Researcher: An arginine on the target's helix pairs with a binder glutamate, beside a patch of leucine and alanine. The target is a DUF2188 domain-containing protein from Alphaproteobacteria, and the design is an 81-residue minibinder.

Target: MDGSPTKSRYYVVYDDGAWMIQCDGENSEPYMYRNDAFRDAVALAHLDGRNGRLADVIVQSEDDLFRPGWDSTRDSYPPPLVPEH

Starting binder: SLTAFERKLMLARAGFVYYYIKQEYRFFRENGLEGSKEYRVFLAFARENAAKIERVFEKLGMKPDDPLVKEVRSAFKKILQ

Predicted structure:
């Protein structure tokens, strides 16, 4: 099969009162907190990286703009752990 | 039945818990805290989650020779013994 490089991109988005992870038209269950969705999105991207695939996480910020949050080529895993409230 | 995305997320979540436990184990060991009550509480947590992660492997039909399964089992054998 064609081995063309593909990059998995996980979006952490806010929609209709909840956070979710979106990738390739698929949505996760809803999350109450962005940080929980982000943590799971990074875990997904890291799993792809273990399998030799490029992956990143793009996060919707407080200003509704999307910004890079994590990238398999530049960021370590796990990201620094901060206690949740 | 779970979709492919849901299966992947389930595995990714198990992986996060595994890496967290590895990081905590390293902390206790590097600081000489294996005799503490906090370490015994940690081991109980690790044991509980080792069982949960095994159930995830079973539910997802993952083979014993899968590199992640081998890594996780080897690590928990070390941590819990």
């Amino acid at each position: 099969m064609d081995g063309s490089p593909t990059k998995s991109r996980y979006y952490v988005v806010y929609d209709d009162g909840a956070w979710m992870i979106q990738c390739d038209g698929e949505n996760s269950e809803p999350y109450m907190y962005r940080n929980d969705a982000f943590r799971d999105a990074v875990a997904l991207a890291h799993l792809d990286g273990r399998n030799g695939r490029l992956a990143d996480v793009i996060v919707q910020s407080e200003d509704d703009l999307f910004r890079p949050g994590w990238d398999s080529t530049r960021d370590s895993y796990p990201p620094p752990l901060v206690p949740e409230h | 039945s779970l979709t492919a995305f849901e299966r992947k997320l389930m595995l990714a979540r198990a992986g996060f818990v595994y890496y967290y436990i590895k990081q905590e184990y390293r902390f206790f060991r590097e600081n000489g805290l294996e005799g503490s009550k906090e370490y015994r509480v940690f081991l109980a947590f690790a044991r509980e989650n080792a069982a949960k992660i095994e159930r995830v492997f079973e539910k997802l039909g993952m083979k014993p020779d899968d590199p992640l399964v081998k890594e996780v089992r080897s690590a928990f054998k070390k941590i819990l013994q």

Modeller: That arginine is R50, and its partner is E71 on binder helix 3. Helix 1 supplies the rest of the interface. All structures, and all gains or losses in binding, are computed rather than measured. Each candidate is built on and compared with the reference, the best design so far.

Researcher: Is binder F16->L/P67->E an upgrade or a downgrade?

Modeller: A large predicted upgrade, and the new reference. On helix 1, F16 lies against target R39 and L81, whereas L16 meets R39, A43 and Y77. Binder Y20 gains a hydrogen bond to the target's P79 backbone, and binder L68 settles against R50. Position 67, on helix 3, only grazes R50 either way. Leucine may fit better, but neither replacement is tested alone.

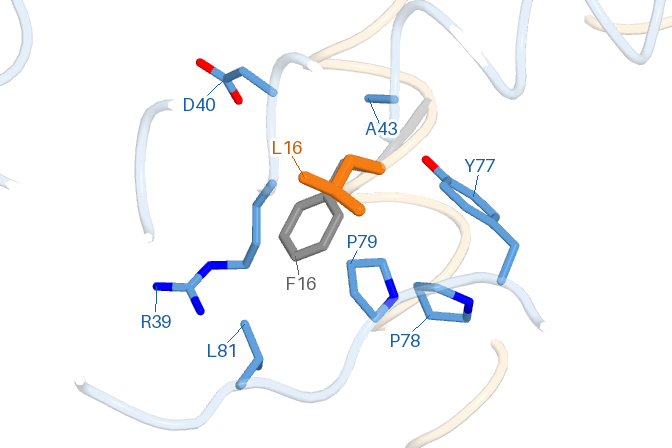
F16->L, with the old side chain gray, the new one orange, and target residues including R39, A43 and Y77 blue. Only one of the repeated predictions is pictured each time, with dashes for its possible hydrogen bonds; the description keeps to bonds found in a majority of the models.

Researcher: Could you say whether F5->S is favourable?

Modeller: It is predicted to be unfavourable. On helix 1, F5 covers target E26, N27, S28 and L44, while serine just brushes E26. The lost packing probably explains the cost.

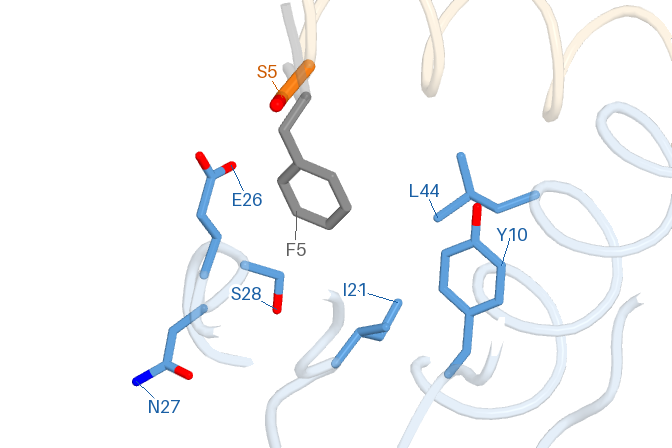
F5->S near target E26, N27, S28 and L44.

Researcher: Is complex formation favoured or disfavoured by Q23->V/L68->D?

Modeller: Strongly disfavoured in the prediction. V23, on helix 1, rests on target P78, which glutamine hardly reaches. On helix 3, D68 trades packing against target R50 for a salt bridge. Both look plausible, so the contacts don't explain the drop.

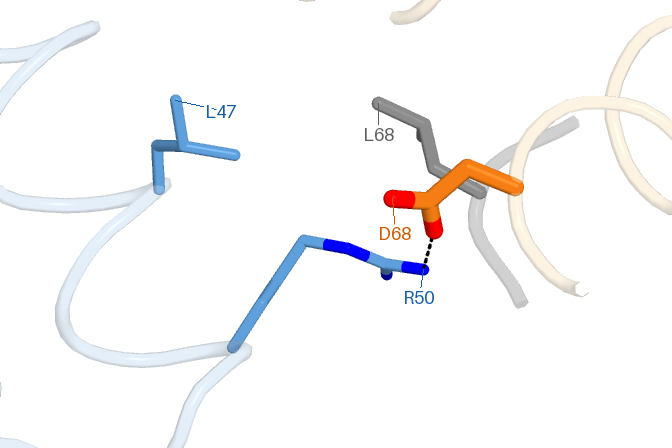
L68->D near target L47 and R50.

Researcher: Any binding penalty from Y20->W?

Modeller: Yes, a large computed penalty. This helix 1 position keeps target P78 and L81 and adds R39, while binder R13 gains a salt bridge to E29. However, the hydrogen bond to the P79 backbone disappears, suggesting that tyrosine's hydroxyl matters more than extra ring surface.

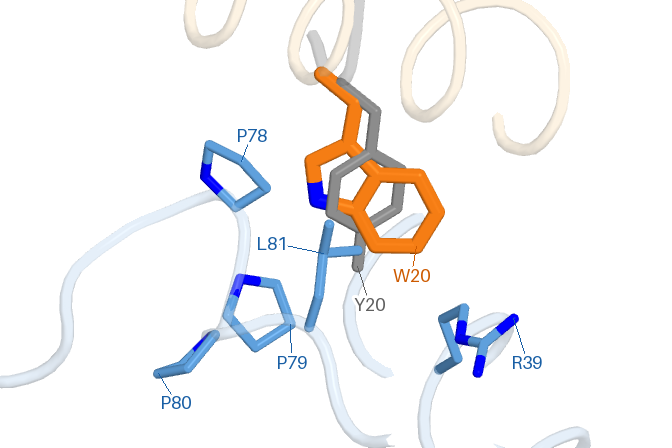
Y20->W near target R39, P78, P79 and L81.

Researcher: Is R13->K an improvement or a regression?

Modeller: A predicted improvement, so it joins the reference. On helix 1, arginine hydrogen-bonds to target Y31 and forms a salt bridge with D40. Lysine pairs with E29 instead, still leaning on D40. Binder A12 gains target L47, and binder L9 loses D40. The shorter cation may suit this acidic patch better.

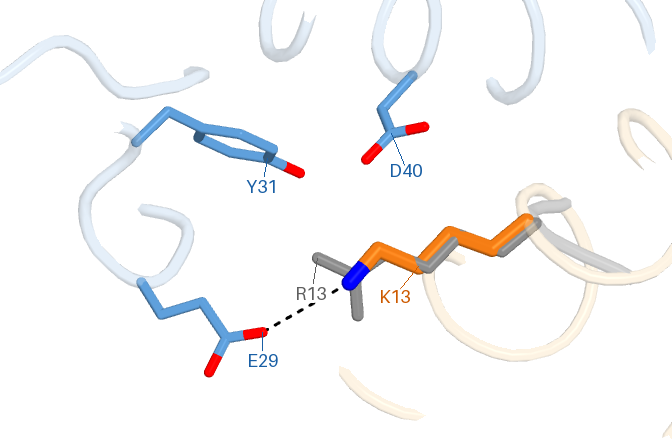
R13->K near target E29, Y31 and D40.

Researcher: Is K52->R bad news for binding?

Modeller: No, the predicted news is neutral, and the reference stays. Neither side chain at this helix 2 position holds on to the target. Binder A12 loses target L47 without evident cost.

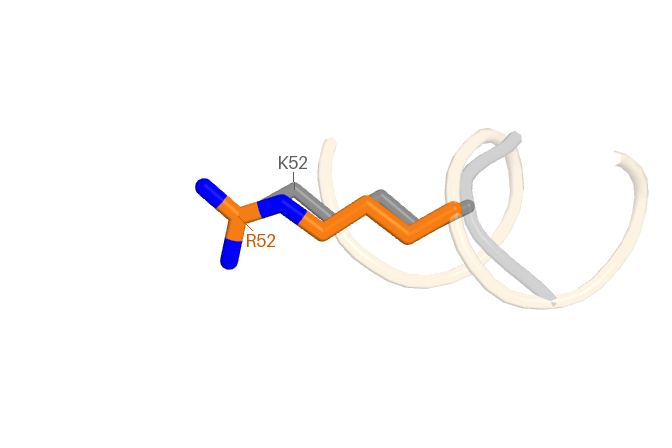
K52->R, with no target residue close enough to draw.

Researcher: Is K8->R/E71->R a step up or down?

Modeller: A long step down, as modelled. K8, on helix 1, hydrogen-bonds to target Y10, lies against L44 and pairs with D48; arginine merely skims them. At binder position 71, the salt bridge to target R50 becomes a meeting of like charges. Binder A12, Y19 and L68 also lose packing. Either replacement could be responsible.

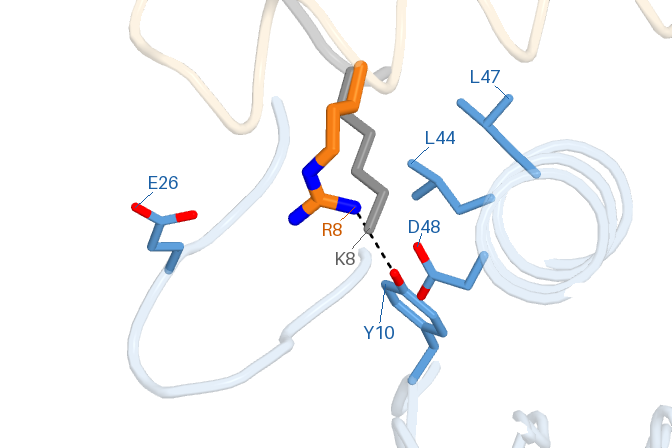
K8->R near target Y10, L44, L47 and D48.

Researcher: Would Y19->M/L68->N be a favourable change?

Modeller: No, it is expected to weaken binding. On helix 1, methionine keeps target Y77 and P78 but loses tyrosine's contact with H46 and hydrogen bond to R50. N68 scarcely reaches R50, and binder E71 loses its salt bridge. Together, the replacements seem to loosen the hold on that arginine.

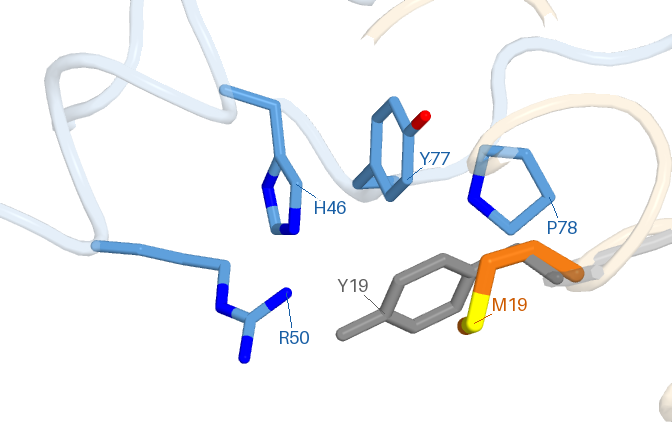
Y19->M near target H46, R50, Y77 and P78.

Researcher: Does A12->M/Y19->F favour or disfavour the complex?

Modeller: The prediction strongly disfavours it. In the reference, A12 on helix 1 nestles against target A43, L44 and L47, and Y19 hydrogen-bonds to R50. Methionine might crowd that patch, and phenylalanine lacks the hydroxyl, but this candidate cannot be placed reliably, so its contacts are unknown.

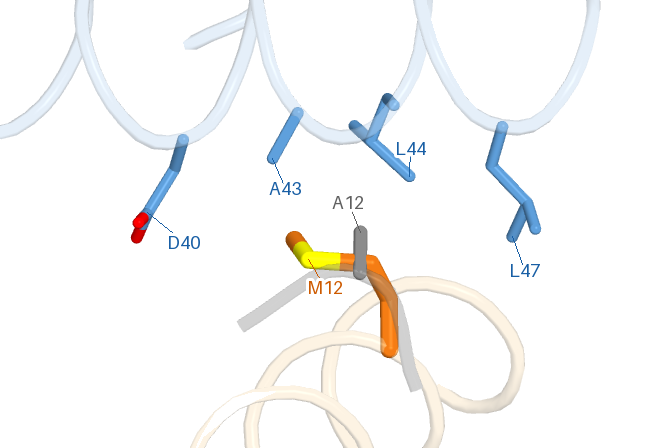
A12->M near target A43, L44 and L47.

Researcher: Does K59->R carry a penalty?

Modeller: None is predicted, and no bonus either. Neither residue makes lasting target contact from this spot on helix 2, and the reference keeps lysine.

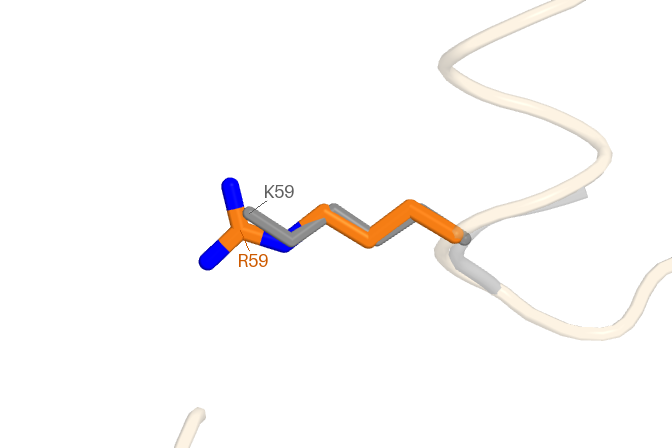
K59->R, with no target residue within drawing range.

Researcher: Does L68->Q improve on the reference or regress?

Modeller: It is a computed regression. Leucine rests against target R50, while glutamine only brushes L47. Binder Y19 loses its hydrogen bond to R50, K13 its salt bridge to E29, and A12 its contact with L47. A nonpolar neighbour may steady the arginine's hydrocarbon stem, which also fits the candidates carrying D68 and N68.

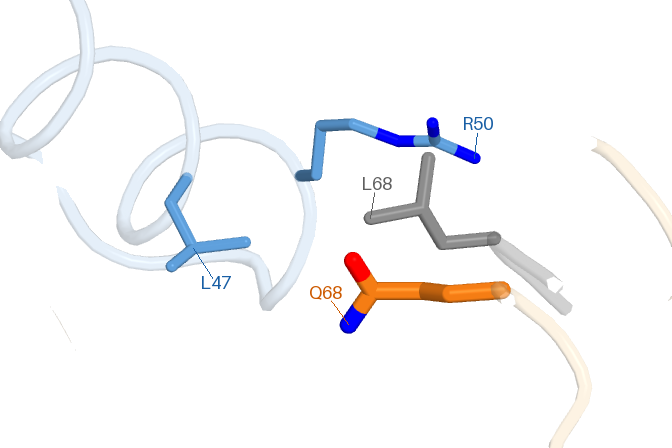
L68->Q near target L47 and R50.

Researcher: Does A50->R, on the binder, spell trouble?

Modeller: No, predicted binding is about level, and the reference stands. This helix 2 position has no stable target contact as either alanine or arginine.

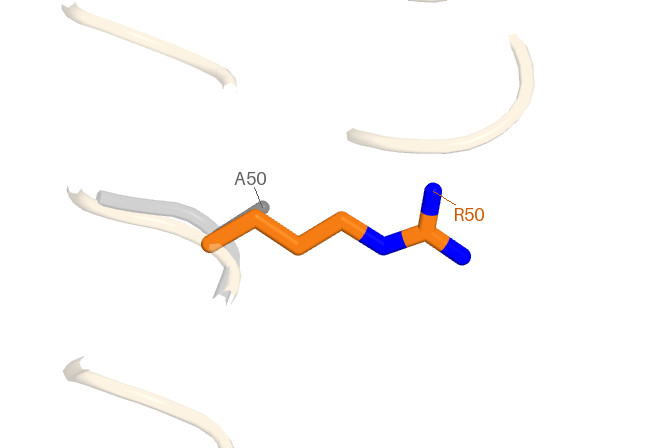
Binder A50->R, with no target residue near enough to show.

Researcher: Is the L16->E candidate an upgrade or a downgrade?

Modeller: A large predicted downgrade. Glutamate forms a salt bridge with target R39, but sits near the like charge of D40 and gives up leucine's packing on R39, A43 and Y77. Binder Y20 also loses its P79 hydrogen bond and L81 contact. The pocket appears to prefer a nonpolar occupant despite its charged rim.

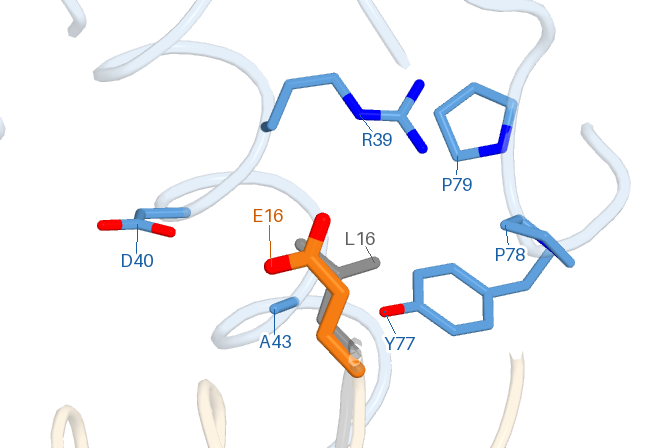
L16->E near target R39, D40, A43 and Y77.

Researcher: Is A12->V/K13->H favourable for binding?

Modeller: No, it is modelled as highly unfavourable, and no trustworthy arrangement of the complex emerges. Branched valine may not fit where alanine meets target A43, L44 and L47, and mostly neutral histidine would poorly replace lysine opposite E29. Their effects cannot be separated.

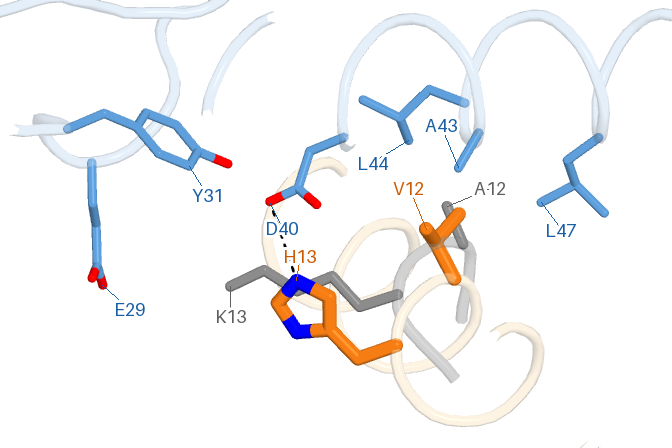
A12->V/K13->H near target E29, D40, A43 and L44.

Researcher: Is association favoured or disfavoured by L16->R/V17->I?

Modeller: Disfavoured, the prediction says. R16 keeps target R39 and A43 and pairs with D40, but loses Y77 and brings positive charge beside R39. Binder K13 gains a salt bridge to D40, while Y20 loses its hold on P78 and P79. Position 17, also on helix 1, makes no consistent contact either way. Charge at 16 is the likelier culprit, though it isn't isolated here.

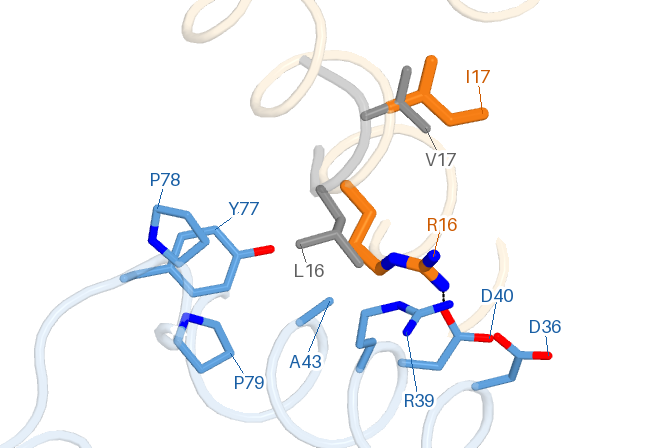
L16->R/V17->I near target R39, D40, A43 and Y77.

Researcher: Any cost to binding from N49->E?

Modeller: None; it is a predicted bonus, and the reference adopts it. Neither residue at this helix 2 position steadily touches the target, so the contacts leave the gain unexplained.

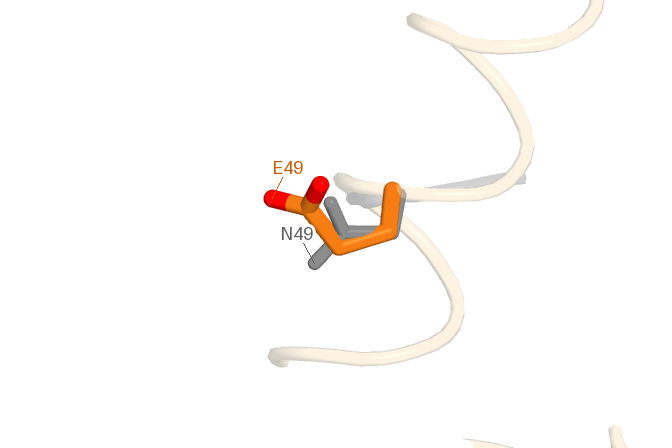
N49->E, with no target residue close enough to appear.

Researcher: Which design is best overall?

Modeller: The one carrying R13->K/F16->L/N49->E/P67->E. It is predicted to bind far better than the start, with a confidently modelled interface.

Final binder: SLTAFERKLMLAKAGLVYYYIKQEYRFFRENGLEGSKEYRVFLAFAREEAAKIERVFEKLGMKPDDELVKEVRSAFKKILQ

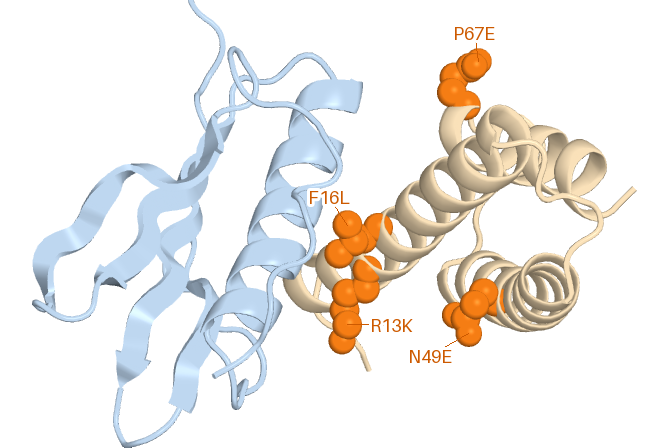
The final complex, with the target pale blue, the binder pale orange, and side chains that differ from the start as orange spheres.

Researcher: What does this target want from a binder?

Modeller: The predictions favour a largely nonpolar face on helix 1. That means a bulky F5 over the target's E26 to S28 loop, L9 and L11 against L44 and L47, probably a small residue at 12, and leucine at 16 between R39, A43 and Y77. Binder Y19 lies on target H46, Y77 and P78, and Y20 offers a hydrogen bond to the P79 backbone.

Around that face, they favour complementary charges: binder K8 with target D48, K13 with E29, and E71 with R50, with nonpolar L68 alongside that arginine. Away from the interface, they prefer binder E49 for unclear reasons and are indifferent to the arginines tried on helix 2.

They argue against serine at 5, charge at 16, tryptophan at 20 and polar residues at 68. Bulk at 12, replacing Y19, and arginine at 8 or 71 also look risky, though that evidence comes only from paired replacements. A new salt bridge is no assurance of better predicted binding here, especially when it displaces nonpolar packing.